Side-chain preferences of a nanobody at the surface of an Anaerotignum metallopeptidase

The target is a metallopeptidase family protein from an unclassified Anaerotignum, and the sequence used here may represent only one of its domains. The site is largely helical, with a hydrophobic patch bordered by charged side chains.

Target sequence: MISMEEFEILADQVANEIPSVFYNGLNGGIRLKEEERLHPLSREKAPVYILGLYIKDEFLGCRIELYYGSFAKVCRNFVKERMIKEIRDVLRHEFQHHVEIMCGNIDLILEDEKELKKIEKRRRRNM

Starting nanobody (VHH) sequence: QVQLQESGGGLVQPGGSLRLSCAASGSTISDSFVGWYRQAPGKQREPVAISFSEGITVYAEPVKGRFTISRDNAQNKVYLQMNSLKPEDTAVYYCWLFNFDTGKQSWGQGTQVTVSS

Here is the predicted structure of the unmutated complex.
């Protein structure tokens, strides 16, 4: 399993690949958390780890969090290339949440029940 | 290598319409962010419309309600329907793709759109 320091390096590499337009309105940036995070519906014999989370906070603004401890549980046997790809996939999902809330489709997000349910389902699974 | 080929640009009068097309090869668009940027003379390239997935899009404020981006995942194509065109829409329009498997951006060569009386 890679260290927290190595994870930070890889996450920074992935974050730098993402075009700057996607960061508009993401004033809290991407935060790396050392802890693991379990989904509230996790069971003792079937844990569901949250790898990343999009957070809209009234005071701290909008941010993405990545949980190293969760990656350590789910991705412990990943080689470097596979870990980078997993970080990309997680960030893709969290940036989709950000885009839906912050960019010009916010009314579409609120009124498109089908897409909103898909986003909430993916968000819960990624949690 | 991802290759993007634009078509559909041209000269049109104010209030007219154009439909831009972008054919992608070397990657499938279904798992990618795809979109359109434009660059007017003497200005920086700016995003116009970006499709994050089917049904999830963002538009630059000056084009909202006039431009519509769409995908054809089966033919691996992206479209930009441009209605109610204005002289300030005159630019080279570039197809754009961000590949999440490689972390790389790809650009087409651009197609000229000129809106003039």
């Amino acid at each position: 399993m890679i260290s927290m320091e190595e994870f930070e390096i890889l996450a920074d590499q992935v974050a730098n690949e993402i075009p700057s337009v996607f960061y508009n309105g993401l004033n809290g940036g991407i935060r790396l958390k050392e802890e693991e995070r379990l989904h509230p519906l996790s069971r003792e014999k079937a844990p569901v780890y949250i790898l990343g989370l999009y957070i809209k906070d009234e005071f701290l603004g909008c941010r993405i969090e990545l949980y190293y401890g969760s990656f350590a549980k789910v991705c412990r046997n990943f080689v470097k290339e596979r870990m980078i790809k997993e970080i990309r996939d997680v960030l893709r999902h969290e940036f989709q949440h950000h885009v839906e809330i912050m960019c010009g489709n916010i009314d579409l997000i609120l009124e498109d029940e089908k897409e909103l349910k898909k986003i909430e389902k993916r968000r819960r699974r990624n949690m | 290598q991802v290759q993007l080929q634009e078509s559909g640009g041209g000269l049109v009068q104010p209030g007219g319409s154009l439909r831009l097309s972008c054919a992608a090869s070397g990657s499938t668009i279904s798992d990618s962010f795809v979109g359109w940027y434009r660059q007017a003379p003497g200005k920086q390239r700016e995003p116009v419309a970006i499709s994050f997935s089917e049904g999830i899009t963002v538009y630059a404020e000056p084009v909202k309600g006039r431009f519509t981006i769409s995908r054809d995942n089966a033919q691996n194509k992206v479209y930009l329907q441009m209605n109610s065109l204005k002289p300030e829409d005159t630019a080279v329009y570039y197809c754009w793709l961000f590949n999440f498997d490689t972390g790389k951006q790809s650009w087409g060569q651009g197609t000229q759109v000129t809106v003039s009386s």

All structures and binding outcomes described here come from computation, not experiment. Residues are numbered sequentially along each chain rather than by an antibody scheme. In the starting model, side chains from all three binding loops (CDRs) cover the target's Ile18, Pro19, Val21, Phe22 and Val99 and reach its Glu17, Arg88, Arg92 and Glu100. Each round mutates the parent sequence, meaning the best design so far, and is judged against it.

Round 1 introduces D31Y/I56D. Asp31 in CDR1 only grazes target Arg92, while Ile56 in CDR2 rests on target Val99 and Glu100. The variant ranks lower and is set aside. It has no reliable modelled pose, but aspartate plausibly removes a hydrophobic contact while bringing negative charge near the target's Glu100. Tyr31 may also contribute.

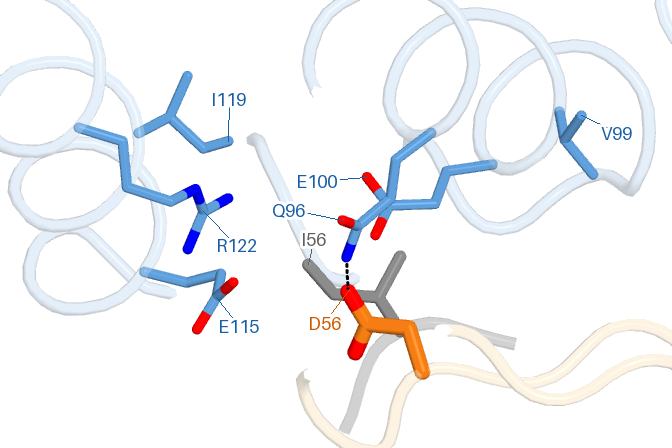
I56D near target Gln96, Val99 and Glu100, with the old side chain in gray, the new one in orange and target residues in blue. Throughout, dashed lines are the polar contacts of just the one model drawn; the text goes by what most predictions agree on, which may be fewer bonds.

In round 2, F33S/Q105W changes Phe33 in CDR1, which lies against target Phe22 and Arg92, and Gln105 in CDR3, which meets target Pro19. The predicted effect is negative. The binder cannot be placed with confidence, perhaps because serine leaves the patch uncovered or tryptophan crowds its edge.

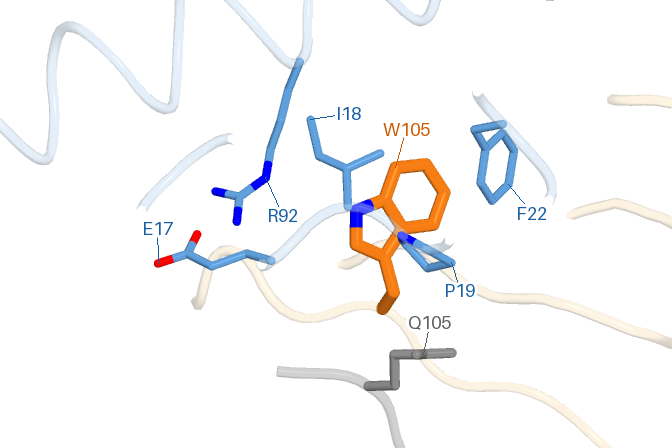
Q105W with target Glu17, Ile18, Pro19 and Phe22.

Round 3 makes the single mutation S30T, at a CDR1 position with no persistent target contact. The ranking is essentially unchanged, and the parent sequence stays. Although the pose shifts, threonine finds no lasting partner either, as might be expected of a conservative change outside the interface.

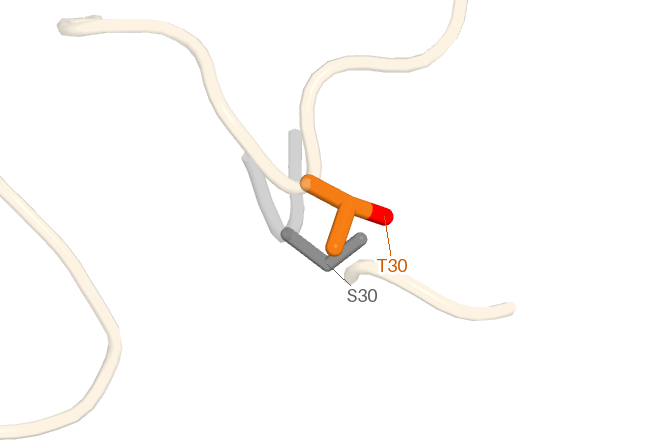
S30T, with no target residue near enough to be drawn.

Round 4 tests F100D in CDR3, where the phenyl ring lies against target Arg88 and Arg92. This mutation is predicted to diminish binding, and no dependable pose emerges. An acid might seem a natural partner for arginines, but their flat guanidinium groups and aliphatic stems also suit an aromatic ring, which appears to matter more here.

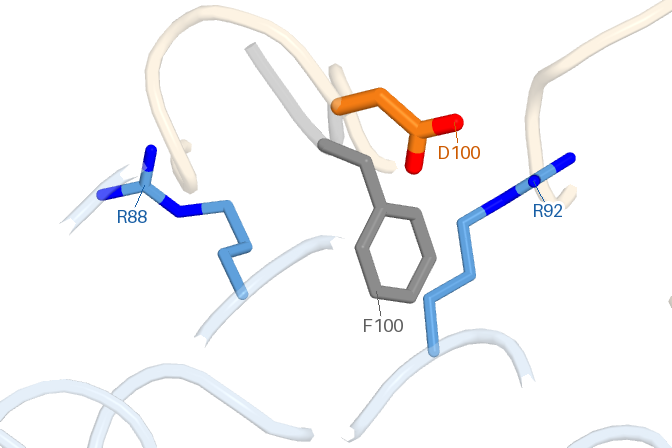
F100D beside target Arg88 and Arg92.

Both mutations of round 5, D31E/F33R, fall in CDR1, where Asp31 skims target Arg92 and Phe33 contacts both that arginine and target Phe22. The pair scores below the parent sequence. Its placement is uncertain, though a positive charge between a hydrophobic ring and another arginine is a likely liability.

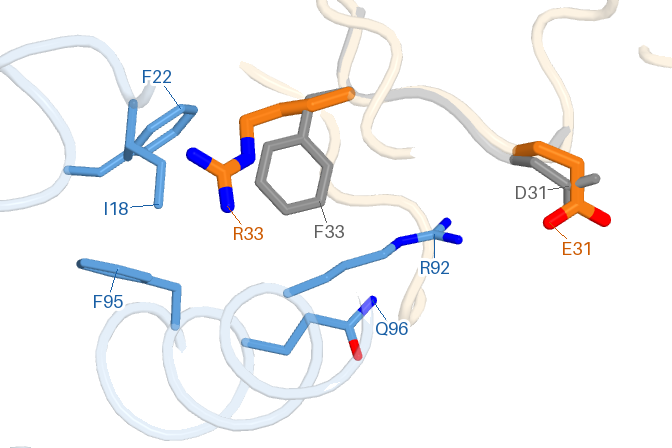
D31E/F33R laid onto the parent pose, with target Phe22, Arg92, Phe95 and Gln96.

Round 6 combines F33S/F52R. Both original rings touch target Phe22, with Phe33 also reaching target Arg92 and Phe52, in CDR2, reaching target Val99. The design ranks worse and yields no trustworthy pose. Making both positions polar probably strips away much of the cover over the hydrophobic patch.

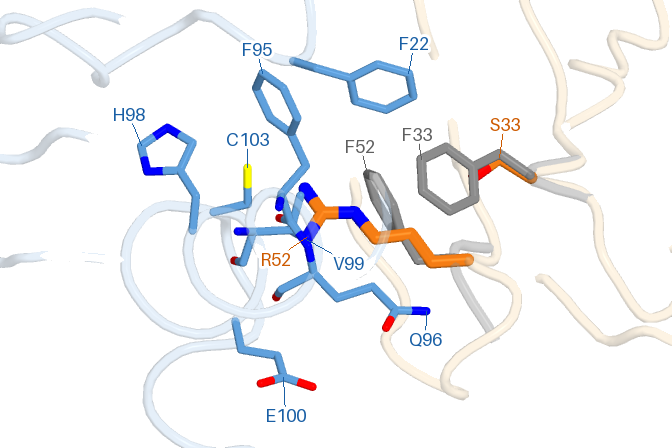
F33S/F52R laid onto the parent pose, with target Phe22, Phe95, Gln96 and Val99.

With F33L/V58L, round 7 again replaces the ring on target Phe22 and Arg92, along with a CDR2 valine in marginal contact with target Val99. The variant scores about level with the parent sequence and is not adopted. In a shifted pose, Leu33 keeps only the contact with target Phe22, and Leu58 brushes target Val21. Compared with the serine and arginine variants, this suggests that hydrophobicity matters at position 33.

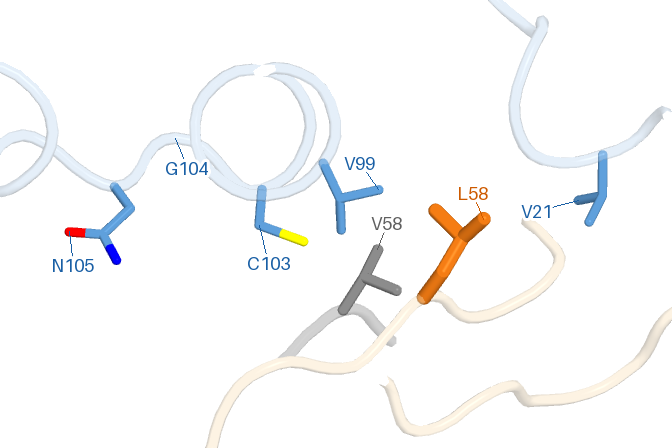
V58L with target Val21, Val99 and Cys103.

Round 8 alters CDR2 through I50K/F52W. Ile50 sits on target Val21 and Phe22, and Phe52 spans target Phe22 and Val99. Together the mutations are predicted to diminish binding. No pose is well defined, so the cost could lie in burying a lysine, in accommodating a larger ring, or in both.

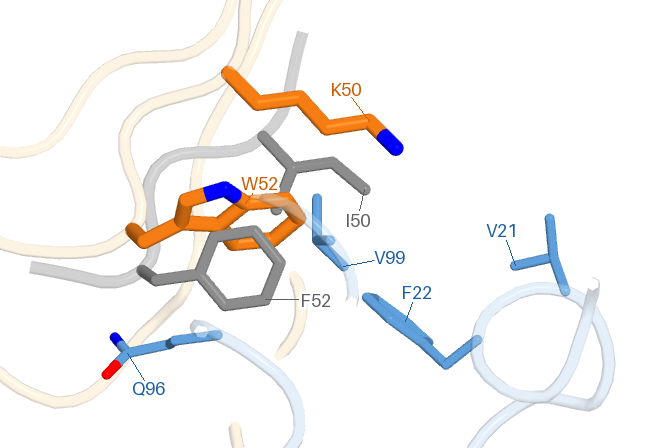
I50K/F52W with target Val21, Phe22, Gln96 and Val99.

Round 9 brings F98Y/G103I to CDR3. Phe98 lies along target Glu17, Ile18 and Pro19, while Gly103 just reaches target Glu17 and Arg88. The result ranks lower, with the binding geometry unresolved. The added hydroxyl may be poorly accommodated, or isoleucine may restrict a loop that relies on glycine's flexibility.

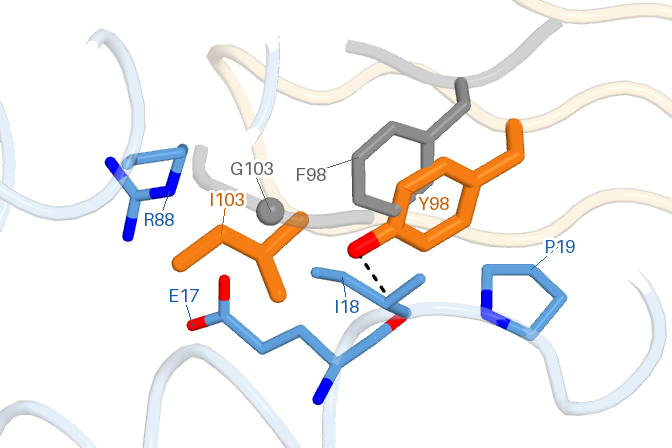
F98Y/G103I with target Glu17, Ile18, Pro19 and Arg88.

In round 10, F100Y/D101G changes the ring against target Arg88 and Arg92 and its CDR3 neighbour, which has a backbone hydrogen bond with that same Arg88. The predicted effect is negative, and no convincing pose is found. Glycine could in principle keep a backbone bond but may loosen the loop, an effect that cannot be separated from that of the tyrosine.

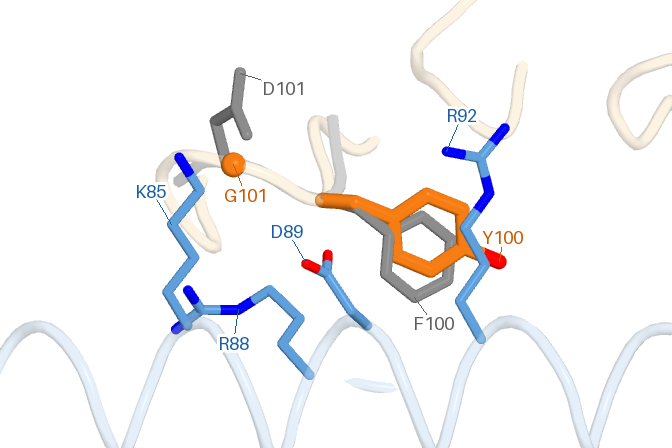
F100Y/D101G with target Lys85, Arg88, Asp89 and Arg92.

Round 11 applies I56L alone to the side chain resting on target Val99 and Glu100. It ranks higher and becomes the parent sequence. The pose shifts so that Leu56 meets target Val99 and Cys103. Binder Phe100 gains contacts with target Ile18, Leu91 and Phe95, while binder Trp96 leaves target Phe22. Moving the side-chain branch away from the backbone preserves hydrophobicity and may let the whole nanobody settle more favorably.

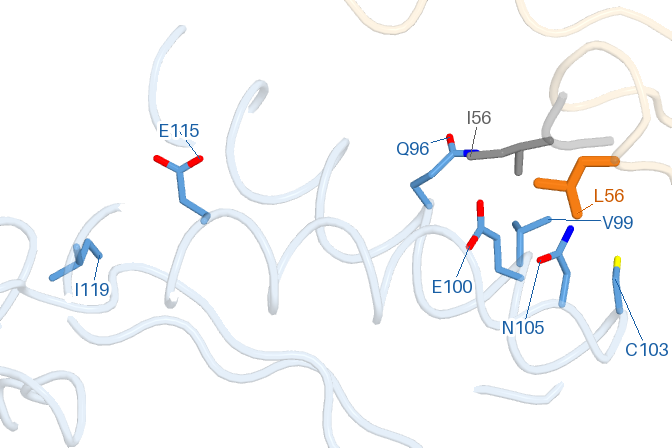
I56L with target Gln96, Val99, Glu100 and Cys103.

Round 12 introduces L56Y/F100V. Leu56 contacts target Val99 and Cys103, and Phe100 is now surrounded by target Ile18, Phe22, Arg88, Leu91, Arg92 and Phe95. The variant scores far below the parent sequence and cannot be positioned reliably. Valine is probably too short to replace so well engaged a ring, and tyrosine may be too bulky at position 56.

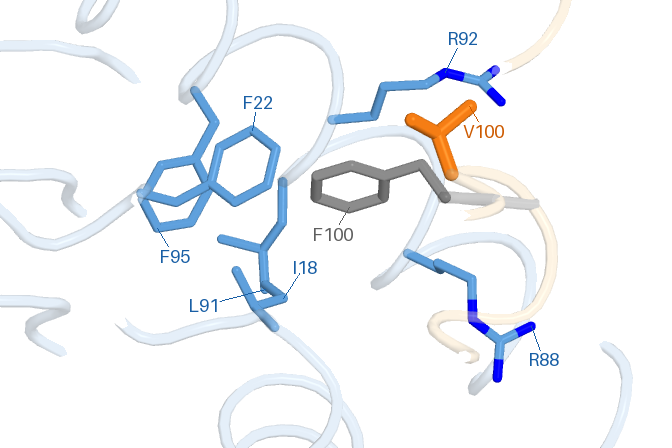
F100V laid onto the parent pose, with target Ile18, Phe22, Arg88, Leu91, Arg92 and Phe95.

Round 13 pairs F33W/G55R. At this stage Phe33 contacts only target Phe22, and Gly55 in CDR2 has no stable partner. The pair is predicted to boost binding, and both mutations are carried forward. Trp33 reaches target Ile18, Phe22, Arg92, Phe95 and Gln96 and forms a hydrogen bond with that glutamine, whereas Arg55 makes no lasting contact.

As the pose adjusts, binder Asp31 gains a backbone hydrogen bond with target Arg92, Ile50 meets target Phe22, and Leu56 trades target Cys103 for Gln96. Binder Trp96 and Phe98 lose contact with target Pro19 and Phe22, respectively. The indole, offering both a broad surface and a hydrogen-bond donor, is a plausible explanation, but no variant separates its contribution from that of Arg55.

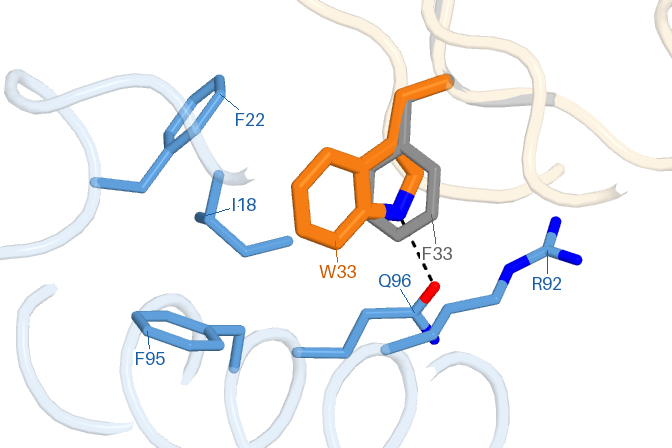
F33W with target Ile18, Phe22, Arg92, Phe95 and Gln96, the old binder laid onto the new pose.

In round 14, D101Y replaces the aspartate whose link to target Arg88 is a backbone hydrogen bond. The design ranks far worse. Tyr101 keeps that bond, and binder Phe52 gains a backbone bond with target Gln96, but Trp33 loses its own bond to that glutamine and its contact with target Ile18. These indirect changes, or the loss of negative charge near the target's arginines, may be responsible; the contact at position 101 does not explain the drop.

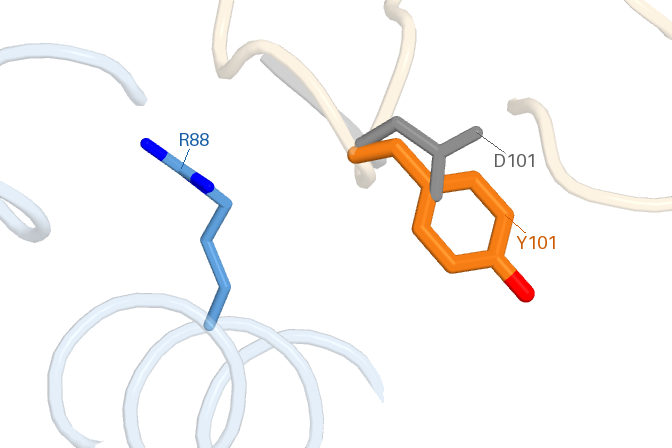
D101Y beside target Arg88, the old binder laid onto the new pose.

Round 15 tests L56W, where leucine lies against target Gln96, Val99 and Glu100. The predicted effect is strongly negative. No credible pose is available, but the indole is probably too large for this helical surface, in keeping with the earlier variant containing Tyr56.

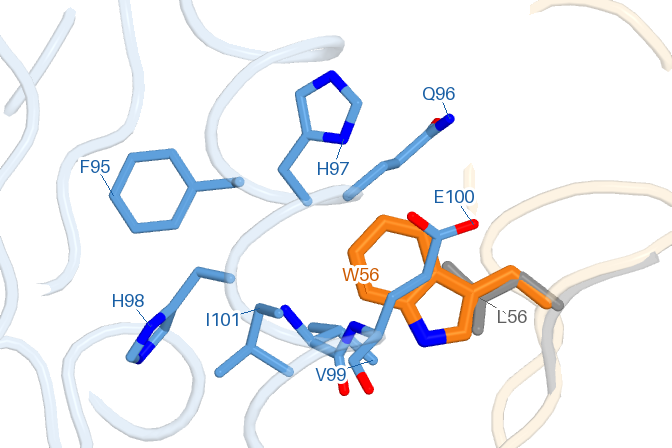
L56W laid onto the parent pose, with target Gln96, Val99 and Glu100.

Round 16 makes S32N/F52L. Ser32 in CDR1 lightly touches target Arg92, and Phe52 contacts target Phe22, Gln96 and Val99. This variant scores above the parent sequence and replaces it. Both new residues keep their predecessors' partners, so the contacts do not explain the gain. Leucine may fit more easily alongside binder Trp33, or asparagine may steady CDR1.

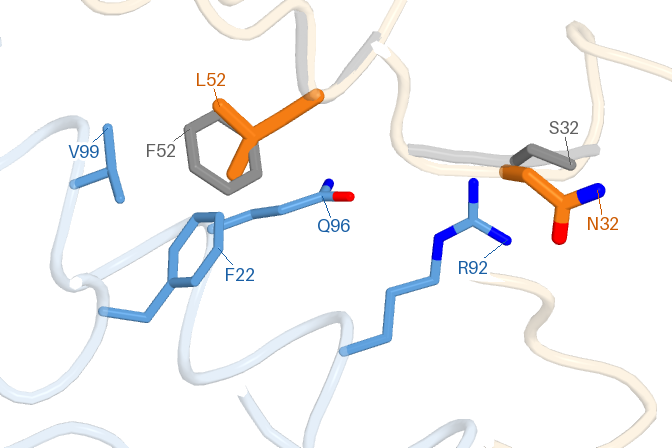
S32N/F52L with target Phe22, Arg92, Gln96 and Val99, the old binder laid onto the new pose.

Round 17 applies L56E to the leucine still resting on target Gln96, Val99 and Glu100. The mutation ranks lower, so leucine stays. Glu56 forms a hydrogen bond with target Gln96, and binder Val58 gains contact with target Val99, but the new carboxylate lies close to target Glu100. Repulsion and lost hydrophobic packing probably outweigh the added bond, echoing the variant containing Asp56.

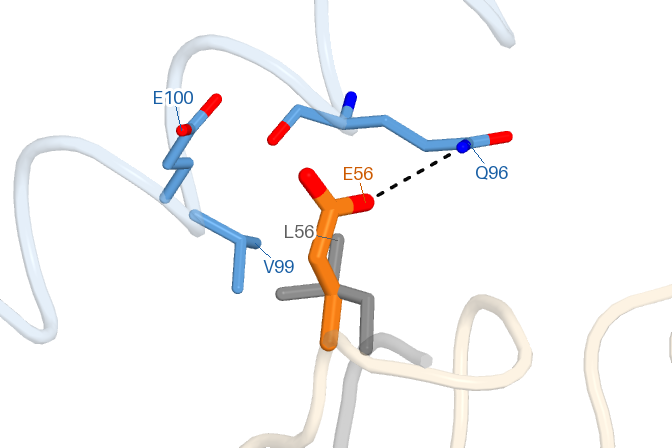
L56E with target Gln96, Val99 and Glu100.

In round 18, F100L replaces a residue that lies against target Arg88 and Arg92 and has a backbone hydrogen bond with the former. It is predicted to diminish binding sharply. Leu100 retains only target Arg92, and the pose shifts. Binder Trp33 and Ile50 pick up target Pro19, and Val58 meets target Val21. However, binder Asp31 and Trp33 lose their hydrogen bonds, and Trp33 leaves target Phe95. Hydrophobicity alone seems insufficient here, and the flat ring may hold the wider interface in register.

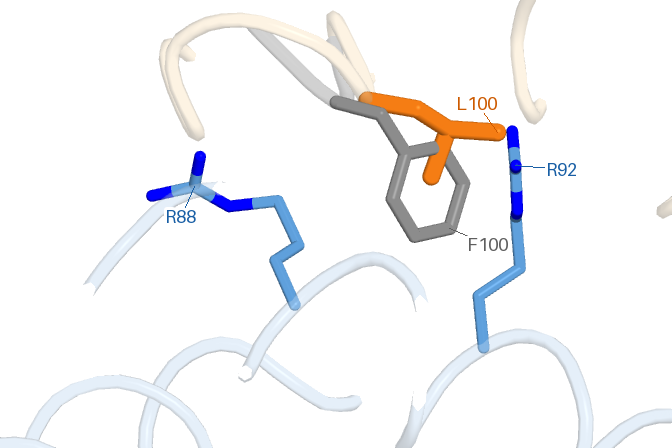
F100L beside target Arg88 and Arg92.

The best design overall is that of round 16, which carries S32N/F33W/F52L/G55R/I56L. It ranks far better than the starting nanobody, and its interface is predicted with confidence.

Final nanobody sequence: QVQLQESGGGLVQPGGSLRLSCAASGSTISDNWVGWYRQAPGKQREPVAISLSERLTVYAEPVKGRFTISRDNAQNKVYLQMNSLKPEDTAVYYCWLFNFDTGKQSWGQGTQVTVSS

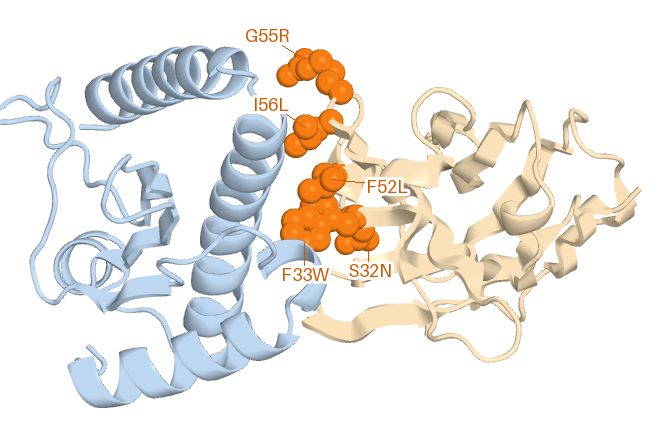
The whole final complex, with the target in pale blue, the binder in pale orange and side chains that differ from the start as orange spheres.

The predictions favor a binder that surrounds target Phe22 with hydrophobic side chains, here Trp33, Ile50, Leu52 and Trp96, while Phe98 covers the target's Glu17 to Pro19. Tryptophan at position 33 also supplies a hydrogen bond to target Gln96, although both it and Leu52 arrive with companion mutations. The evidence from single mutations is clearest at three binder positions. Position 56 favors leucine against target Val99, position 100 favors phenylalanine against target Arg88 and Arg92, and position 101 favors aspartate over tyrosine. Backbone hydrogen bonds at binder positions 31, 100 and 101 further engage those arginines.

The same predictions argue against acids or large aromatics at binder position 56, and against acidic or aliphatic replacements for Phe100. Less directly, since the evidence comes from paired mutations, they disfavor serine at position 33 and positive charges at positions 33, 50 and 52. In these models, the target rewards hydrophobic side chains matched in size and shape to each position, with hydrogen bonds that supplement this packing rather than replace it.